Biochemist: Which surface does this 76-residue minibinder cover? Its target is a heavy-metal-associated domain-containing protein from Bacteroidota.

Target sequence: MRCLFFILLASSCSLGYCQKNKFDTLFIQTSALCQDCKQRIESSLNNQRGVKYAELDLDTKVAICVYRPAKNTASCLRLAVAKVGYDADDVKAYPEAVLLLPKCCQPGGH

Starting binder: SLMLKMLIKQKIKQIKMKIENIKSNERTIREEKKYPPSSKKMRRVVQDNKRDMEKNIKKQKIQIIIIIIQIILLLA

The two are predicted to dock like this:
């Protein structure tokens, strides 16, 4: 009886180790407007630590980012987009970065 | 006993964490359907990651069942 409980406890400890995904996929709604915006966002994301590949679809304005969650977080990736002058989901673009964008890439009215 | 109550509480916490992980992975898979990748390269990358996520979901579900059985055995 006690040996069975110890075996159950040991199995539970092993099962307590989460099998984490090697990669996560993050979808970021952006304020991208043009091909230059796409290139800037993709370059920013692809230069982030742990990012395997990132691509933005101009039709949806959604950036798809596949990354290692052991090396980065969704919050840091959204922040990387905001730092280059684009909204990233609920994270607003840095105003200073927006001013450095070409006018064709600056957010207009919606 | 108190020790038994604490052990059961810990196993319930483990189940809750695994359920949260499963929900997160399933949400990602649903978003992949809503925003399909447009390039061949991104489709391959996303599909490879999707297979890993589905494998992990299945493993987590089995582990939850095992933990539930362990709780039942502890209460017997």
């Amino acid at each position: 009886m006690r040996c069975l409980f110890f075996i159950l406890l040991a199995s539970s400890c092993s099962l307590g180790y989460c099998q984490k995904n090697k990669f996560d996929t993050l979808f970021i709604q952006t304020s991208a407007l043009c091909q230059d915006c796409k290139q800037r966002i993709e370059s920013s994301l692809n230069n982030q630590r742990g990012v395997k590949y990132a691509e933005l679809d101009l039709d949806t304005k959604v950036a798809i980012c596949v990354y290692r969650p052991a090396k980065n977080t969704a919050s840091c990736l959204r922040l990387a987009v905001a730092k280059v002058g684009y909204d990233a989901d609920d994270v607003k673009a840095y105003p200073e970065a927006v001013l450095l964008l070409p006018k064709c890439c600056q957010p207009g009215g919606h | 006993s108190l020790m038994l109550k604490m052990l059961i509480k810990q196993k319930i916490k483990q189940i809750k964490m695994k359920i949260e992980n499963i929900k997160s992975n399933e949400r990602t898979i649903r978003e992949e359907k809503k925003y399909p990748p447009s390039s061949k390269k991104m489709r391959r990358v996303v599909q490879d990651n999707k297979r890993d996520m589905e494998k992990n979901i299945k493993k987590q579900k089995i582990q939850i069942i095992i933990i539930i059985i362990q709780i039942i055995l502890l209460l017997a």

Structural biologist: The binder's two helices run along the target's N-terminal helix and the following loop, then cross a sheet bearing target residues T25, F27, Y53 and I64. All structures and binding outcomes here are predictions, with no experimental measurements behind them.

Biochemist: The first trial pairs E31M with Q60N. Binder E31, in the first helix, lies against target F27, and Q60, in the second, grazes target Q19. Is that a predicted gain or loss for binding?

Structural biologist: A gain, so this becomes the current lead. M31 still meets target F27, and N60 grazes target Q19. Methionine plausibly suits an aromatic ring better than charged glutamate does, but neither swap is tested alone.

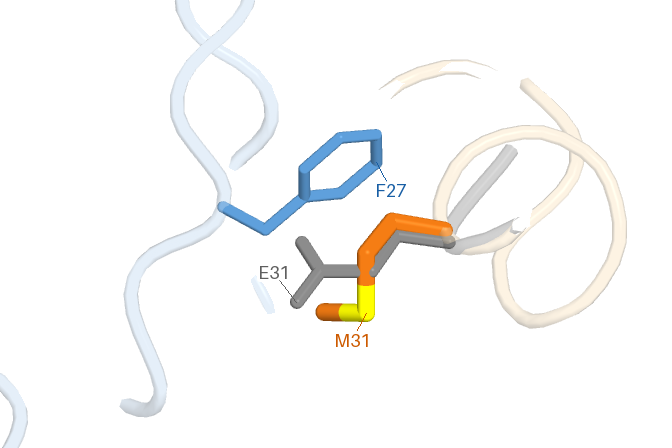
E31M beside target F27, with the old side chain gray, the new one orange and target residues blue. Dashes in these pictures mark polar contacts in a single prediction; the text follows the consensus of the predictions, so the two can differ.

Biochemist: Binder N25, in the first helix, hydrogen-bonds to target N21. Is N25A expected to be favourable or unfavourable?

Structural biologist: Unfavourable. A25 has no stable contact, and the missing hydrogen bond is the likely cost. Binder M53 settles against target N21, but binder L7 and K18 lose contacts with target L9 and L15.

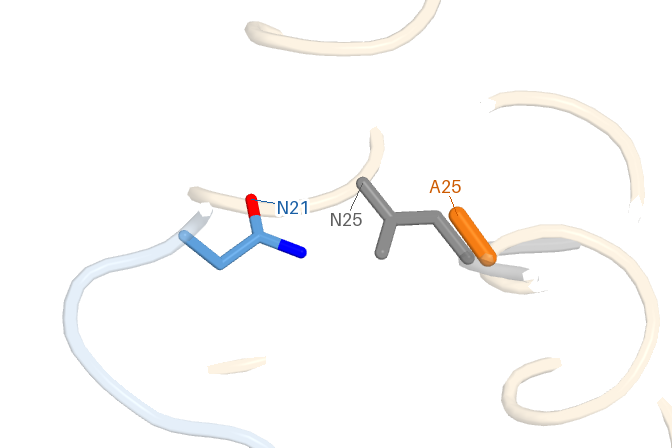
N25A beside target N21.

Biochemist: Next come T28R and L74K. First-helix T28 skims target T25 and F27, while second-helix L74 rests on target F5 and L8. Is the target predicted to be held less tightly?

Structural biologist: Yes, far less tightly. The binder cannot be placed reliably, so its contacts are unknown. Both swaps put long, charged side chains near hydrophobic groups, and either could be responsible.

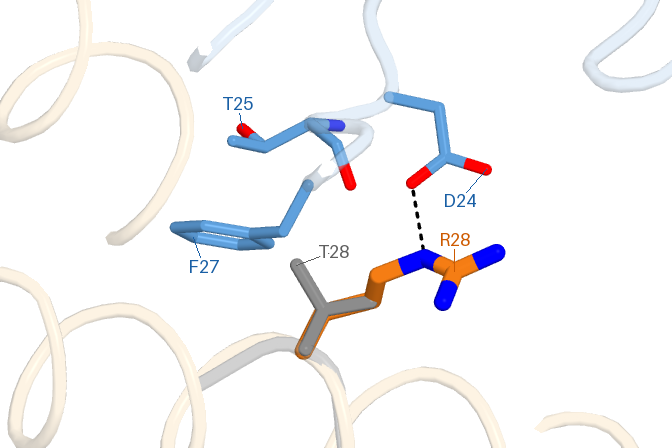
T28R with target D24, T25 and F27.

Biochemist: Binder M42, in the second helix, nestles among target Y53, A54, E55 and I64. Does modelled binding go up, go down or stay flat with M42S?

Structural biologist: Down, sharply, with no dependable arrangement of the complex. Small, polar serine probably cannot cover the patch of sheet that methionine fills.

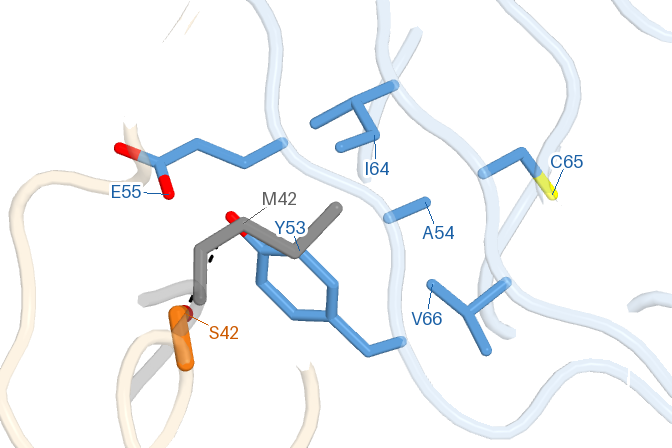
M42S with target Y53, A54, E55 and I64.

Biochemist: Binder M53, also in the second helix, only brushes target N21. Should M53T make the binder stick better?

Structural biologist: No, predicted binding stays roughly where it was, and the swap is not kept. T53 brushes the same residue, so this marginal contact may matter little. Binder K11, K18 and Q63 lose contacts with target S12 and L15 at no evident cost.

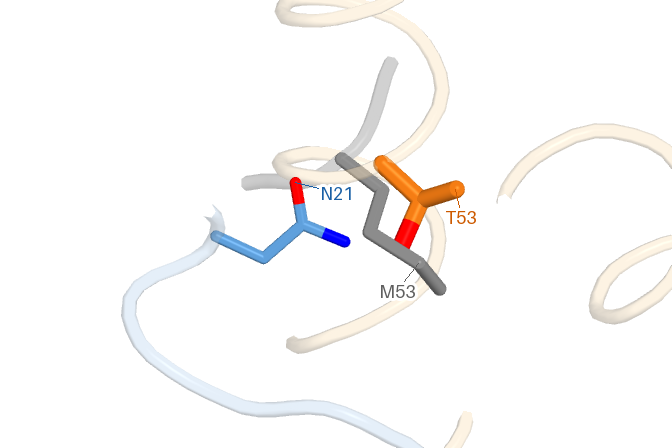
M53T beside target N21.

Biochemist: First-helix K11 hydrogen-bonds to target S12, and binder L74 lies on target F5 and L8. Do K11R and L74M together strengthen or weaken the modelled complex?

Structural biologist: They do neither, so the current lead stands. R11 bonds to the backbone of target L8 instead, and M74 finds no lasting partner. Contacts along this target helix may be fairly replaceable.

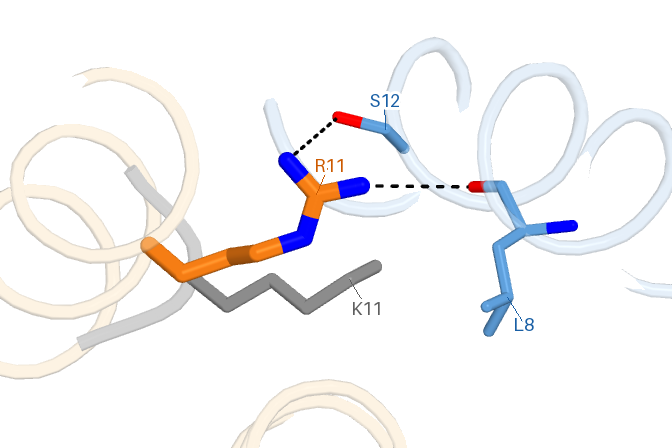
K11R with target L8 and S12.

Biochemist: P36, in the loop joining the binder's helices, lightly touches target I64. Would P36E be a gain or a loss?

Structural biologist: A predicted loss. E36 just reaches target D57, and binder L7 leaves target L9. The two acids may repel each other, or the loop may need proline's rigidity.

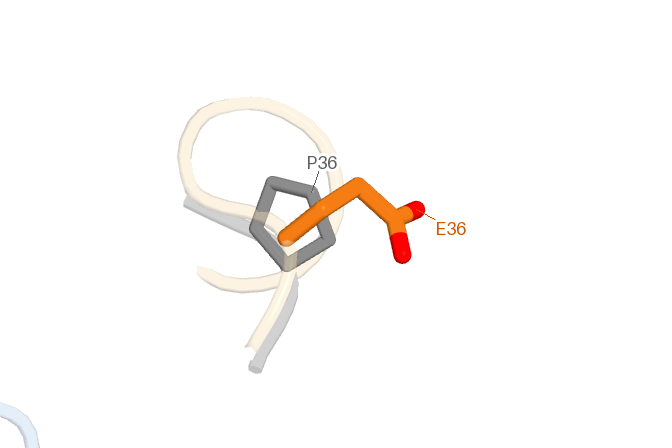
P36E, with no target residue close enough to be drawn.

Biochemist: The binder's own N21, in the first helix, grazes target Q19. Is N21Q favourable or unfavourable?

Structural biologist: Favourable in the prediction, and it joins the current lead. Q21 lightly contacts target Q19, K20 and N21, while binder L7 and L74 lose their hold on target L9 and F5, respectively. The longer amide may reach the loop better, though such faint contacts explain little.

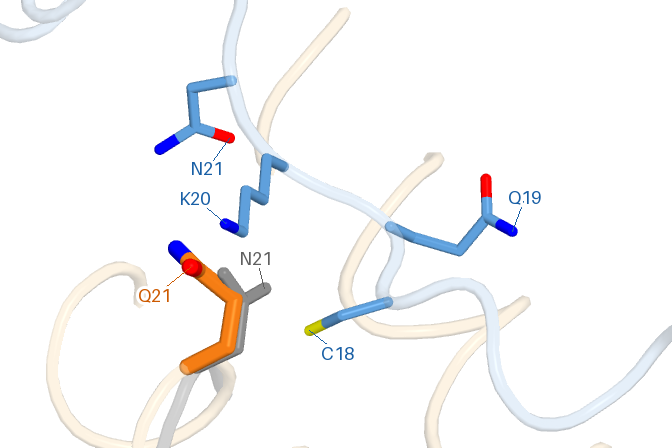
Binder N21Q with target C18, Q19, K20 and N21.

Biochemist: In the binder's second helix, M53 skims target N21 and L73 skims target L4. Should binding be looser after M53F with L73Y?

Structural biologist: Yes, it is computed to be looser. F53 presses against target N21 and D24, and Y73 has no consistent contact. A hydrophobic ring may suit those polar neighbours poorly, but the swaps' effects cannot be separated.

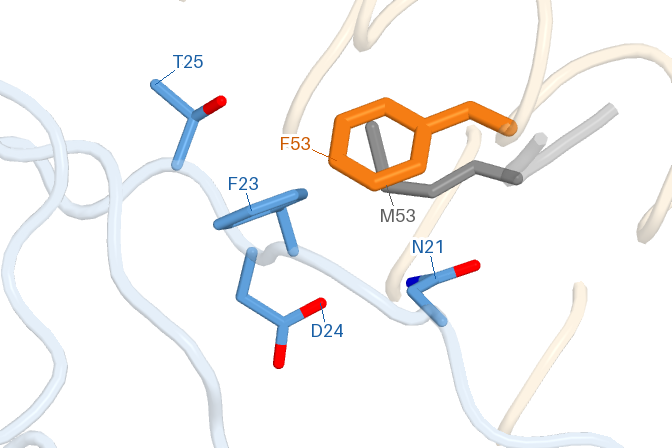
M53F with target N21, F23, D24 and T25.

Biochemist: Binder M3, early in the first helix, sits against target F5. Up, down or flat for M3Y?

Structural biologist: Flat, by prediction, and it is not carried forward. Y3 makes no persistent contact, which suggests that methionine's contact here contributes little.

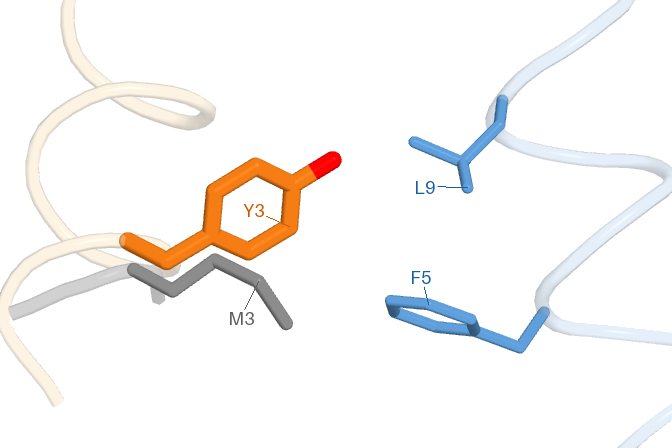
M3Y with target F5 and L9.

Biochemist: Second-helix Q70 leans on target L8 and hydrogen-bonds to target S11. Does Q70E improve predicted binding?

Structural biologist: No, it stays about level, and the current lead keeps Q70. E70 merely grazes target L9, and binder N60 loses its packing with target Q19. These interactions seem dispensable.

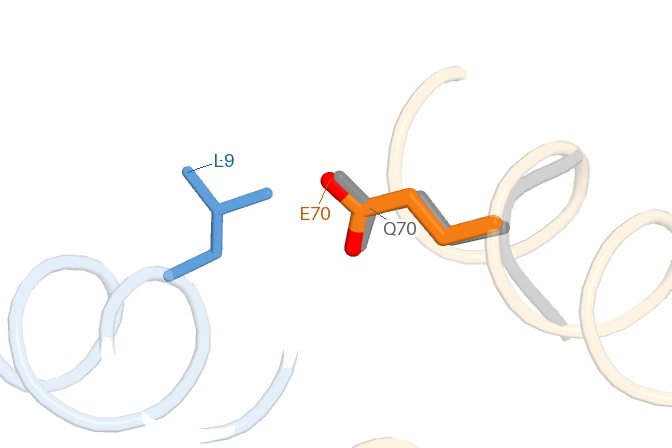
Q70E near target L9, with the old binder laid onto the new pose.

Biochemist: Binder L74, late in the second helix, now rests on target L8. Does L74T strengthen or weaken the complex?

Structural biologist: Neither, as modelled, so leucine stays. The smaller T74 hardly reaches target L8. As with the methionine variant, close packing here appears optional.

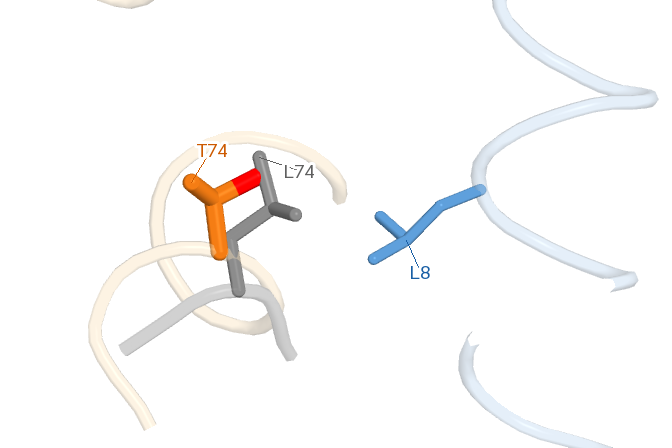
L74T beside target L8.

Biochemist: Now M3Q comes with M42H. Binder M3 contacts target F5, and binder M42 covers target Y53, A54, E55 and I64. Gain or loss?

Structural biologist: A large predicted loss. Q3 has no stable partner. H42 keeps target Y53 and hydrogen-bonds to E55, but gives up A54 and I64. Binder S39 and K41 lose target E55 and Y53, though binder E32 and V46 gain contacts with target T25 and Y53. Given the serine result, I suspect that polar, rigid histidine fits position 42 poorly, but this trial does not isolate it.

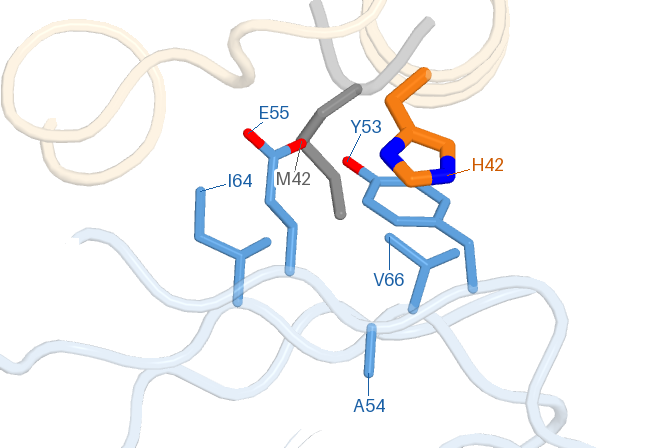
M42H with target Y53, A54, E55, I64 and V66.

Biochemist: Second-helix N56 lies against target Q19 and hydrogen-bonds to target N21 and the backbone of K20. Is N56P favourable or unfavourable?

Structural biologist: Strongly unfavourable in the prediction. P56 only brushes target N21, and binder S38 and the S39 backbone lose bonds to target E55. Proline cannot replace the amide's hydrogen bonds and probably distorts the helix too.

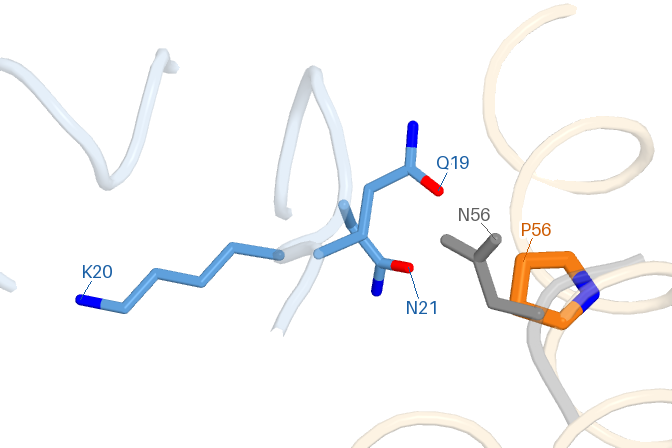
N56P with target Q19, K20 and N21.

Biochemist: Binder N49, in the same helix, fits against target F23 and hydrogen-bonds to its backbone and to target T25. Is the target bound less tightly after N49K?

Structural biologist: Yes, predicted binding is much weaker, and no trustworthy placement emerges. A short amide can both donate and accept hydrogen bonds. Lysine is longer, charged and only donates, so it likely cannot satisfy this site.

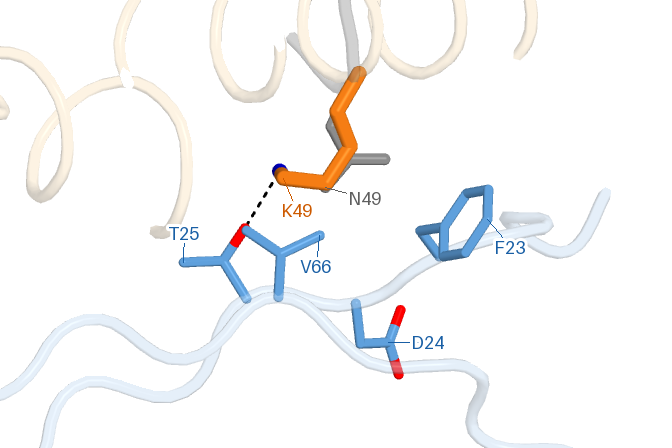
N49K with target F23, D24, T25 and V66.

Biochemist: In the binder's first helix, Q14 skims target S12, L15 and G16, and M31 lies on target F27. Up, down or flat for Q14H with M31L?

Structural biologist: Computed binding is flat, and neither is kept. H14 has no regular contact, L31 still meets target F27, and binder Q63 gains target Q19. Leucine may offer the ring much the same hydrophobic surface as methionine.

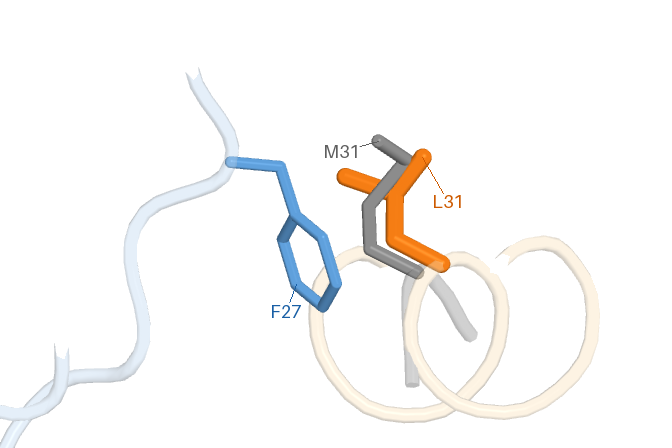
M31L beside target F27.

Biochemist: First-helix K18 hydrogen-bonds to the backbone of target L15 and Y17. Does K18V strengthen or weaken the complex?

Structural biologist: It strengthens the modelled complex and enters the current lead. V18 sits against target Y17 and C18. Binder Q14, M17 and Q63 also gather around Y17, with Q63 leaving target L15. A compact hydrophobic side chain probably lets that tyrosine settle against the binder.

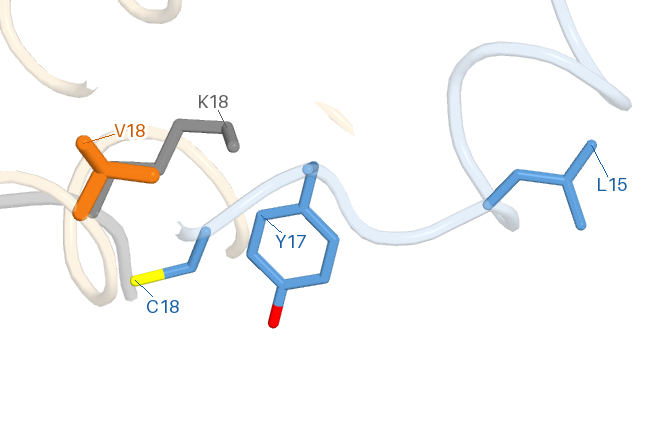
K18V with target L15, Y17 and C18.

Biochemist: Which design comes out best overall?

Structural biologist: The one carrying K18V, N21Q, E31M and Q60N. It is predicted to bind far better than the start, with a confidently modelled interface.

Its sequence is: SLMLKMLIKQKIKQIKMVIEQIKSNERTIRMEKKYPPSSKKMRRVVQDNKRDMEKNIKKNKIQIIIIIIQIILLLA

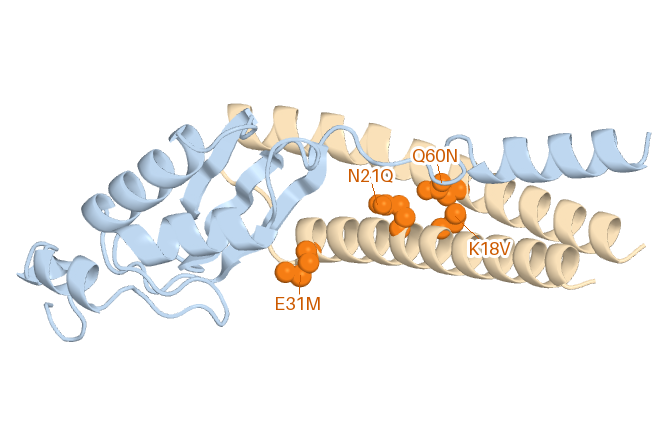
The whole final complex, with the target pale blue, the binder pale orange and side chains that differ from the start as orange spheres.

Biochemist: So what does this target want from a binder?

Structural biologist: The predictions favour hydrophobic packing alongside well-placed amides. On the binder, that means methionine at 42 against target Y53 and I64, and valine at 18 against target Y17 and C18. A nonpolar side chain at binder position 31 seems to suit target F27, though that evidence comes from paired swaps. They also favour asparagines at binder positions 25, 49 and 56, hydrogen-bonding along the target's K20 to T25 stretch, and glutamine at binder position 21 beside the target loop.

They argue against serine at binder position 42, alanine at 25, lysine at 49, proline at 56 and glutamate in place of the loop proline at 36. The pairs T28R with L74K, M53F with L73Y, and M3Q with M42H also fare poorly. Swaps confined to binder positions 3, 11, 70 and 74, facing the target's N-terminal helix, change little, so the predicted grip seems to rest mainly on the target's sheet and the loop leading into it.